Designing a nanobody against Csx16

The surface this nanobody covers on Csx16, a CRISPR-associated protein from Betaproteobacteria, takes in the end of a helix, the loop that follows it, and neighbouring strands that mix charged and aromatic side chains. All structures and outcomes here come from computer prediction, and none was measured at the bench.

The target sequence: MKTYLITRHPGAVAWFQQQGIQIDQHLPHLNAAQIAPQDKVYGSLPIHLAAQICAIGAEYWHLSLDMPPQLRGQELSATQLNTINARLERFVVTSP

The starting nanobody: QVQLVETGGGLVQAGGSLRLSCAASGNVYSIYNAGWYRQAPGKQRELVAAIYSDGSTKYADSVQGRFTISRDNAKNAVYLQMNSLTPEDTAVYFCNALIRISRDRLILRPYWGQGTQVTVSS

Here is the predicted structure of the unmutated complex.
């Protein structure tokens, strides 16, 4: 079992590091060929990529944020992520 | 609201042992992952040991074979047994944990304790 962080946002990478969350590999983009059943994937992925991870048999853990409208589209620091309730939330996503 | 409180620090002579405890209190459904970090004066905080939800563990090379992380899920507690201590182990030790805060959903939040001082004299 391996743990991946999939994100291009430096603030998210810093947040995981500051919070002591262990990551085996950080990737800027999903490489589904590397993901095996029972792996853990942290990120803020589009719904269809989250569905792909779940179909492989891996766990998807969403970095959930209570994003106020005035901050949308901005690169946020790890400190700012804490102020908007950053948390890890498990989702199971399927396609019919 | 969750608090992590470390206890068991203190002054010990080289070669001695200490056992650190970290108790999670407040709105804690369970401890998912936990770890111990340390920070010596003028140095960056470093991972010492971690214990994961599947029971697996990880140790810094400098403490491998001397330190043991464990947990008691019934008490929402995490422990660090430190043996064969040297002055280079002197630091503030911090407990860190991912806490499941929801009965109904898998939601994890990270927390840090306030730290406990460990001083190893020669």
């Amino acid at each position: 079992m391996k743990t991946y962080l999939i994100t291009r946002h430096p603030g998210a990478v810093a947040w995981f590091q500051q919070q002591g969350i262990q990551i085996d590999q950080h990737l800027p983009h999903l490489n589904a060929a590397q993901i095996a059943p029972q792996d853990k994937v942290y990120g803020s992925l589009p719904i269809h990529l989250a569905a792909q991870i779940c179909a492989i048999g891996a766990e998807y853990w969403h970095l959930s944020l209570d994003m106020p409208p005035q901050l949308r589209g901005q690169e946020l620091s790890a400190t700012q992520l804490n102020t908007i309730n950053a948390r890890l939330e498990r989702f199971v996503v399927t396609s019919p | 609201q969750v608090q992590l409180v470390e206890t068991g620090g203190g002054l010990v002579q080289a070669g001695g042992s200490l056992r650190l405890s970290c108790a999670a209190s407040g709105n804690v459904y369970s401890i998912y992952n936990a770890g111990w970090y340390r920070q010596a004066p003028g140095k960056q905080r470093e991972l010492v040991a971690a214990i994961y939800s599947d029971g697996s563990t990880k140790y810094a090379d400098s403490v491998q074979g001397r330190f043991t992380i464990s947990r008691d899920n019934a008490k929402n507690a995490v422990y660090l047994q430190m043996n064969s201590l040297t002055p280079e182990d002197t630091a503030v030790y911090f407990c860190n944990a991912l806490i499941r805060i929801s009965r109904d959903r898998l939601i994890l939040r990270p927390y840090w304790g306030q730290g406990t001082q460990v001083t190893v004299s020669s």

Residues are numbered sequentially along each chain, not by an antibody scheme. At the start, the binder's third recognition loop, CDR3, lies along a target strand, making backbone hydrogen bonds to L88 and R90. Other CDR3 residues, CDR2 and the framework meet the target from W15 to Q22, while CDR1 reaches target K40 and W61. Each candidate is made from the parent sequence, the best design so far, and compared with it.

True or false: D54N weakens binding to Csx16? True, predicted binding is weaker, and the parent sequence stays. This CDR2 residue only grazes target M1, whether as aspartate or asparagine, so the contacts do not explain the loss. The mutation removes a negative charge, which might matter at longer range in this particular sequence.

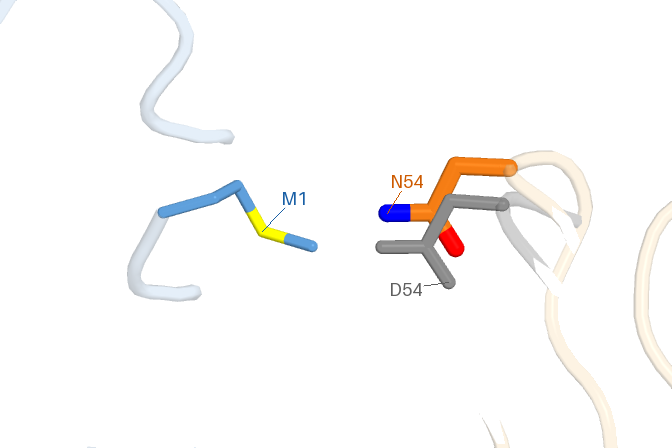
D54N beside target M1, with the old side chain gray, the new one orange and the target blue, as in all the close-ups. Here and below, any dashes link polar atoms that lie close in one sampled model; some don't hold up in repeat predictions, and the text doesn't count them.

Would you estimate that Y32W, Y52F, R105Q and L106F together improve, impair or maintain binding? They likely impair it severely. In the parent sequence, binder Y32 in CDR1 hydrogen-bonds to target K40 and rests on W61, and binder Y52 in CDR2 touches target Q22. In CDR3, R105 forms a salt bridge with target E89, and L106 lies against target W61 and R90. The candidate cannot be placed reliably on the target, and no single mutation can be blamed.

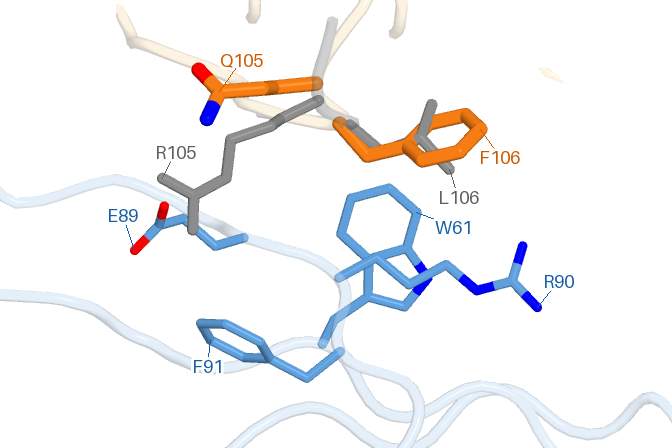
L106F and R105Q, with target W61, E89, R90 and F91.

Is binding better after I107W, or not? It is not, and the prediction is far worse. Binder I107 rests against target R87 and E89, between the CDR3 residues that pair with the target's backbone. With tryptophan, no dependable binding arrangement emerges. Its large ring system plausibly has trouble fitting where the chains run so close.

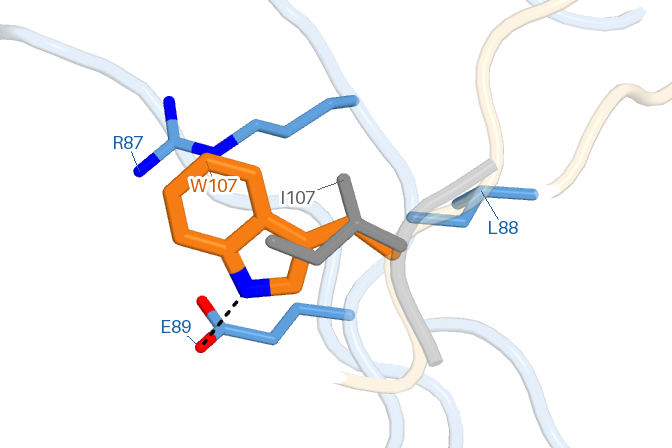
I107W alongside target R87, L88 and E89.

What verdict would you give N96F? Strongly unfavourable, as computed binding drops sharply. Binder N96, at the base of CDR3, hydrogen-bonds to the backbone of target Q19. A phenylalanine side chain cannot make that bond, and its rigid ring may crowd the site. That remains an inference, since the candidate's position on the target is uncertain.

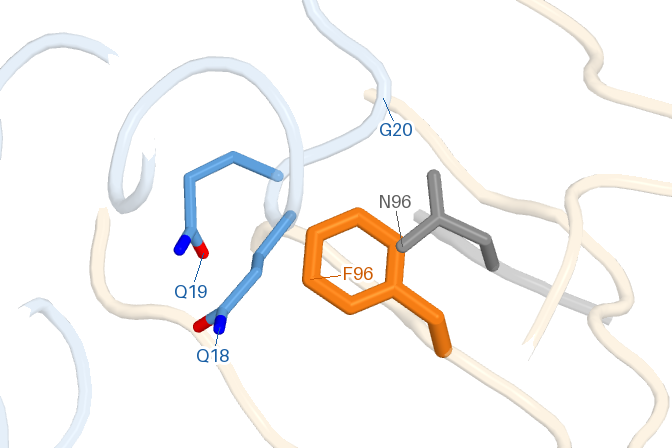
N96F near target Q18, Q19 and G20.

Is the I107D candidate a stronger binder than the parent sequence? No, it is predicted to be much weaker, with no trustworthy placement. Aspartate might seem a partner for target R87, but the binder's isoleucine also touches target E89. The mutation probably gives up nonpolar contact with the stems of both side chains while bringing like charges together.

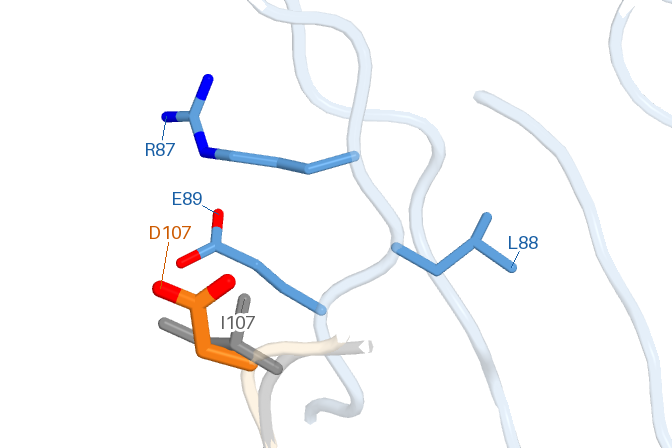
I107D with target R87, L88 and E89.

True or false: P110L makes the nanobody a weaker binder? True, and by a wide margin in the prediction. Binder P110 in CDR3 sits against W15 and Q19 of the target helix, whereas the leucine candidate finds no convincing fit. Proline offers a compact nonpolar ring and restricts the backbone, and both properties may count here.

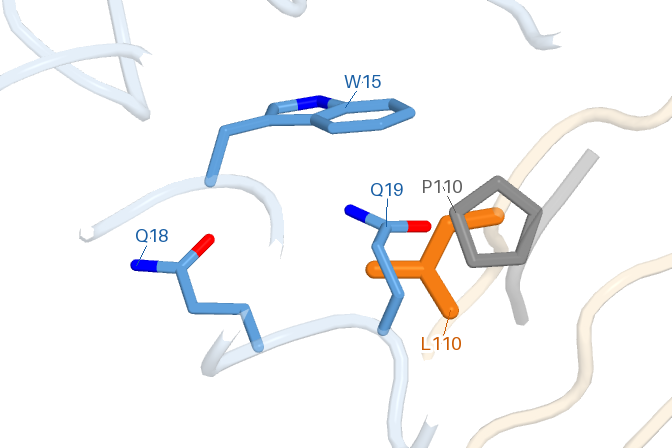
P110L facing target W15, Q18 and Q19.

Does N96Y improve, impair or maintain binding? It is expected to impair it greatly. Unlike phenylalanine, tyrosine has a hydroxyl, yet this complex is just as unresolved. The hydroxyl sits at the far end of the ring, presumably too far out to replace asparagine's hydrogen bond to the backbone of target Q19.

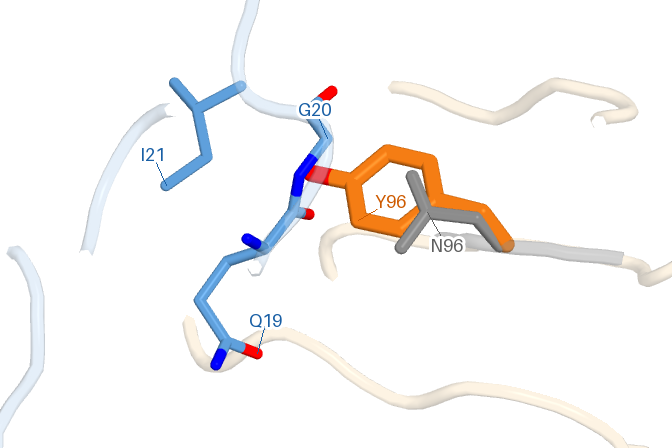
N96Y laid onto the pose of the parent sequence, with target Q19, G20 and I21.

Is binding better after S53D, or not? Better, yes, according to the prediction. Serine at this CDR2 position hardly reaches target K40, while aspartate forms a salt bridge with it. A modest increase in size supplies a negative charge beside a positive one, which likely explains the gain. S53D enters the parent sequence.

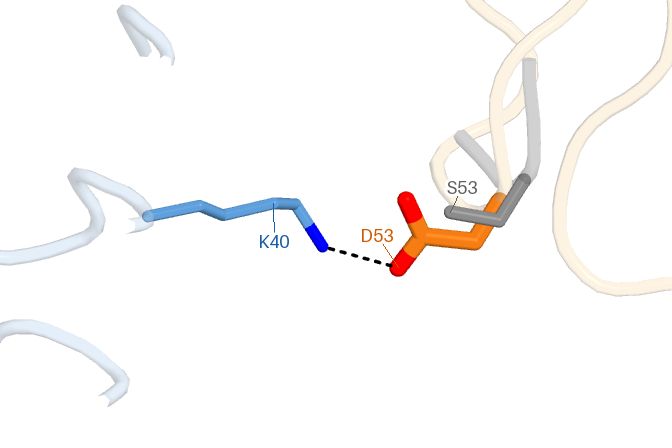
S53D next to target K40.

What is your verdict on L98M? Unfavourable, because modelled binding goes down. Binder L98 in CDR3 leans on target I21, and the longer methionine reaches Q19 and L88 as well. However, binder N96 loses its bond to the target Q19 backbone, and framework W112 loses both its bond to the target Q18 backbone and its contact with Q19. The extra reach seems to come at the neighbours' expense.

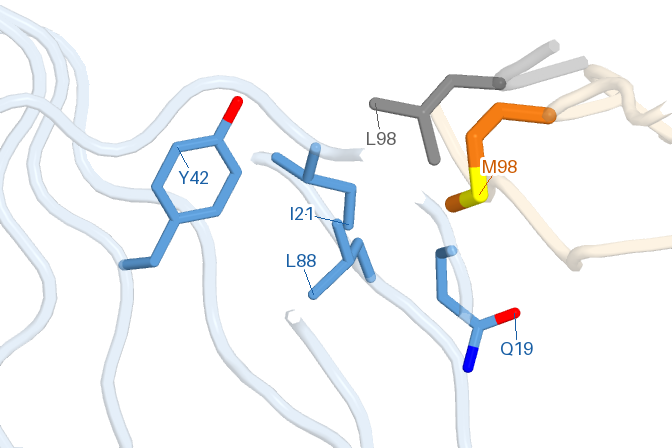
L98M among target Q19, I21, Y42 and L88.

Does the L106I candidate bind more strongly than the parent sequence? No, its computed binding is weaker. Either side chain at this CDR3 position lies against target W61 and R90, and the backbone hydrogen bond to R90 persists. The contacts give no explanation, though isoleucine branches closer to the backbone and may fit less comfortably.

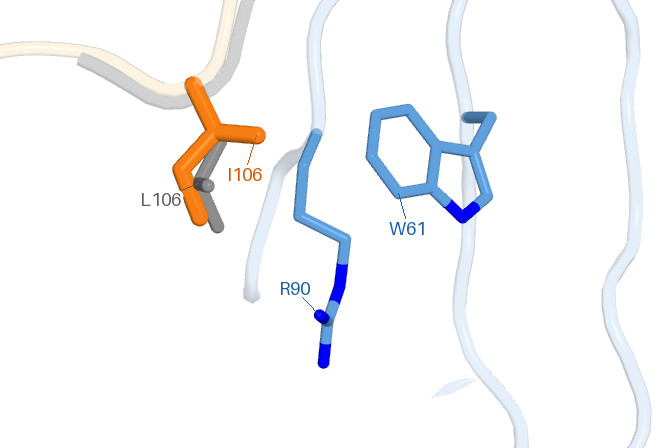
L106I against target W61 and R90.

True or false: N33E weakens binding? False, it is predicted to strengthen it. Asparagine in this CDR1 position merely brushes target Y42. Glutamate lies against target Q22 and hydrogen-bonds to its backbone, probably thanks to its greater length. Binder Y32 also settles against target K40, and binder A50 against target Q22. The parent sequence now carries N33E along with S53D.

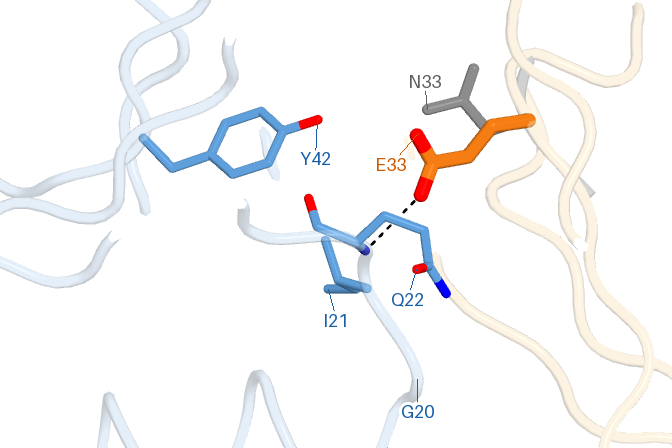
N33E with target G20, I21, Q22 and Y42.

Would you expect A50T to improve, impair or maintain binding? It likely maintains it. Alanine and threonine at this CDR2 position both touch target Q22. Binder K58 gains a salt bridge with target D24, binder R109 loses its contact with the like-charged target R87, and binder P110 loses touch with target I21. These shifts may cancel, and the parent sequence keeps alanine.

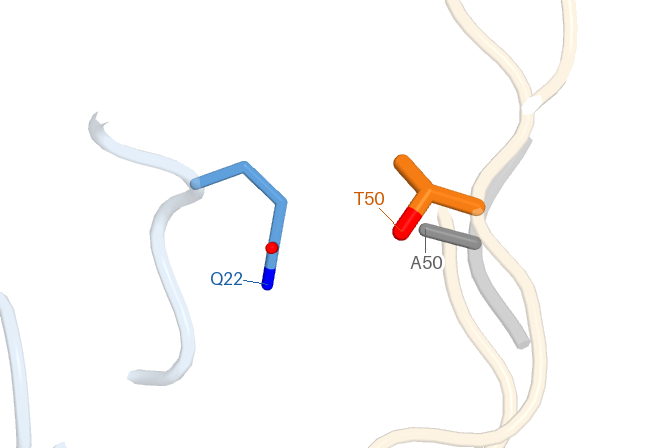
A50T beside target Q22.

Is binding better after I107V, or not? Not better, but essentially unchanged in the prediction, so isoleucine stays. Valine keeps the contacts with target R87 and E89. Set beside tryptophan and aspartate, it suggests that this position suits a modest, branched, nonpolar side chain of the kind common in strands.

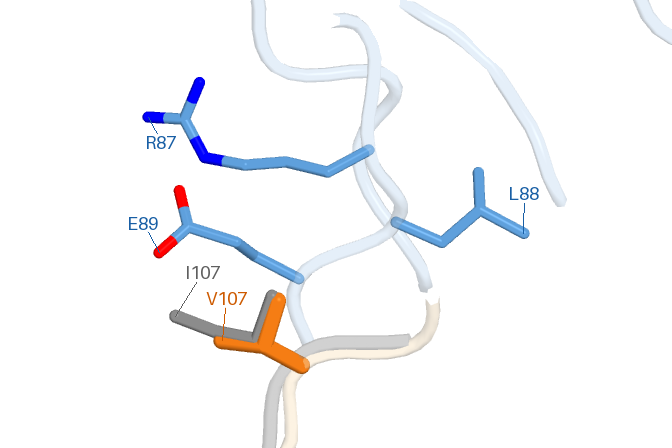
I107V alongside target R87, L88 and E89.

What verdict would you give Y32N, Y52L, D54S and D104N together? Favourable, as predicted binding goes up. In CDR1, Y32 has hydrogen bonds to target K40 and E59 and rests on K40 and W61, whereas asparagine only skims K40. In CDR2, leucine takes over tyrosine's contact with target Q22, and position 54 still scarcely meets target M1. Position 104 in CDR3 has no lasting target contact either way.

Elsewhere, binder K58 gains a salt bridge with target D24, framework L47 leaves target Q22, and the charge of binder R109 is no longer close to that of target R87. Better electrostatics may outweigh the lost contacts, but no one mutation can take the credit. All four join the parent sequence.

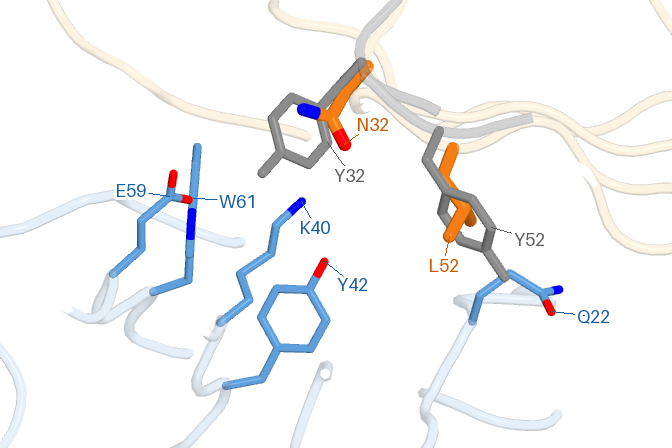
Y32N and Y52L, with target Q22, K40, Y42, E59 and W61.

Is the P110I candidate a stronger binder than this new parent sequence? No, it is modelled as weaker. Isoleucine covers target W15, Q19 and I21, as proline does. But binder N96 loses a hydrogen bond to the target G20 backbone, and binder W112 trades its bond to the target Q18 backbone for one to Q19. Proline may therefore help to position the residues around it.

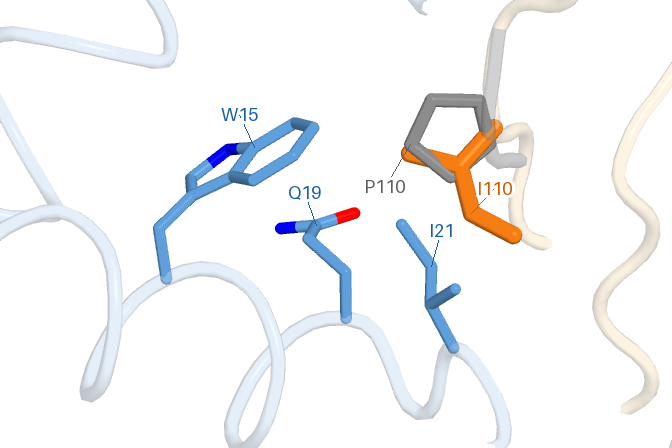
P110I facing target W15, Q19 and I21.

True or false: P110G weakens binding? True, and the computed loss is large. Glycine makes a backbone hydrogen bond to target Q19, but has no side chain to cover W15, Q19 and I21. Binder Y37 and N96 both lose their bonds to the target G20 backbone, and binder W112 comes away from target Q19. Removing proline's surface and stiffness appears to loosen this whole region.

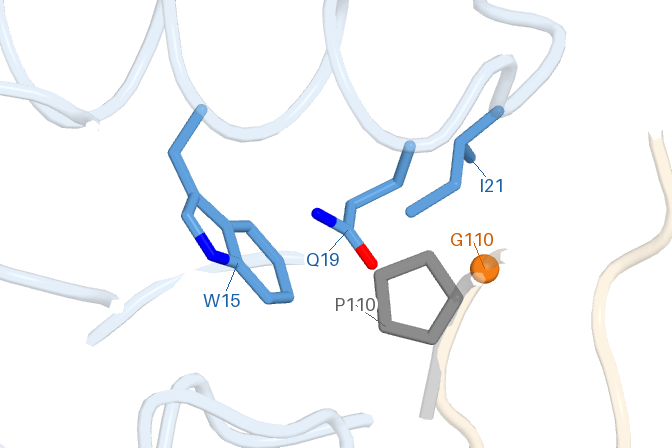
P110G with target W15, Q19 and I21.

What is your estimate for S54V: does it improve, impair or maintain binding? It is expected to maintain it, and serine stays. Valine rests against target M1, which serine only grazes. The added nonpolar contact, at the very start of the target chain, apparently contributes little.

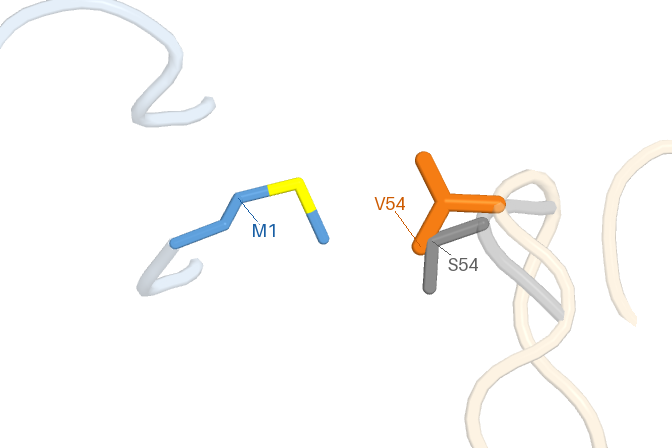
S54V near target M1.

Is binding better after L52M, S54P, N96R and L106V, or not? It is predicted to be worse. Binder M52 still touches target Q22, while binder P54 loses the faint contact with target M1. Binder N96 bonds to the backbones of target Q19 and G20, but arginine keeps only the G20 bond and lies against that residue. Binder V106 retains leucine's contacts with target W61 and R90, and the charge of binder R109 again approaches target R87. The lost bond and the repulsion are plausible costs, though the mutations cannot be judged separately.

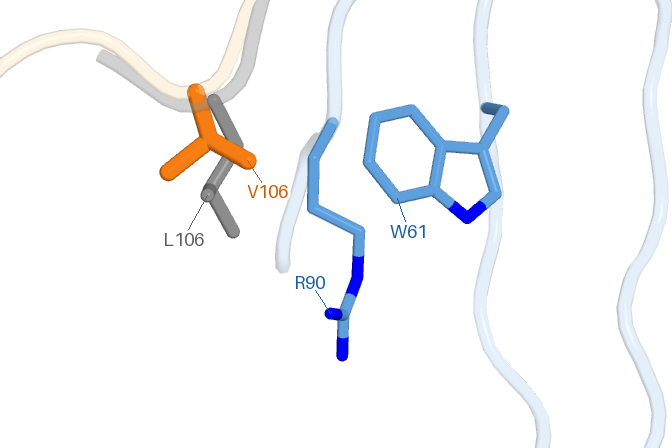
L106V against target W61 and R90.

What verdict does E33D deserve? Neutral, since predicted binding is flat, and glutamate stays. The shorter aspartate gives up the contacts with target Q22 and forms a salt bridge with target K40, while binder D53 loses its own bridge to K40. The two aspartates seem to compete for the same lysine.

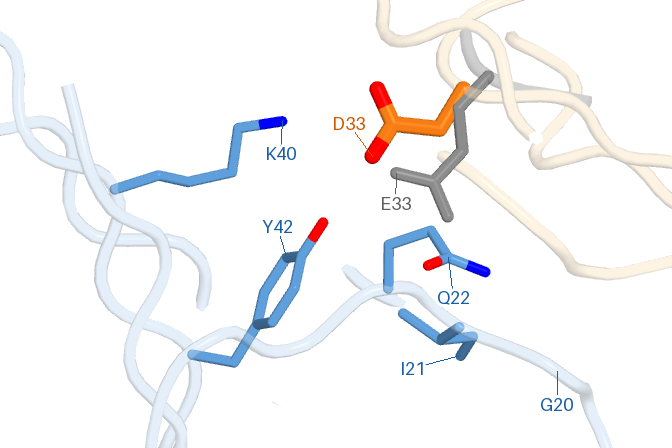
E33D among target G20, I21, Q22, K40 and Y42.

The best design overall carries Y32N, N33E, Y52L, S53D, D54S and D104N. It is predicted to bind far better than the starting nanobody, and its interface is modelled with confidence.

Its sequence: QVQLVETGGGLVQAGGSLRLSCAASGNVYSINEAGWYRQAPGKQRELVAAILDSGSTKYADSVQGRFTISRDNAKNAVYLQMNSLTPEDTAVYFCNALIRISRNRLILRPYWGQGTQVTVSS

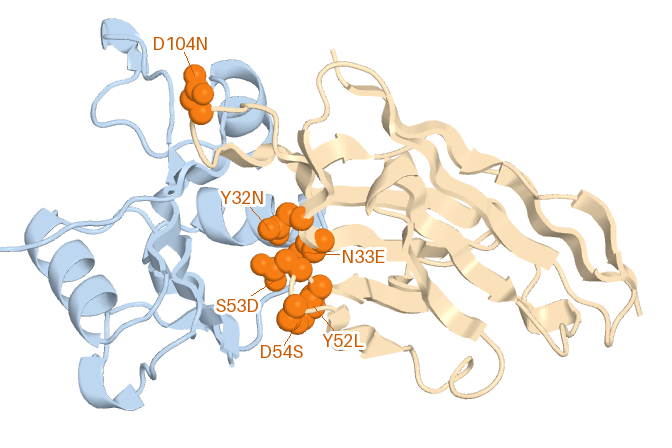
The whole final complex, with the target pale blue, the binder pale orange and the side chains that differ from the start as orange spheres.

So what does Csx16 want from a binder? The predictions favour a CDR3 that pairs with the backbone of target L88 and R90. Binder L106 and L108 cover target W61, isoleucine or valine suits binder position 107, and binder R105 meets target E89. Against the target's helix and loop, they favour a binder with asparagine at 96, leucine at 98 and proline at 110, while framework Y37 and W112 add hydrogen bonds to the target backbone.

The predictions also favour acidic side chains on the binder, with aspartate at 53 facing target K40, and position 33 holding either glutamate for target Q22 or, about equally, aspartate. Binder A50 and L52 rest on target Q22, and binder K58 pairs with target D24. The things to avoid in the binder are aromatic rings at 96, tryptophan or aspartate at 107, and replacements for proline at 110. Even conservative mutations such as L98M and L106I lower predicted binding, and a new contact is worth little if it displaces those already there.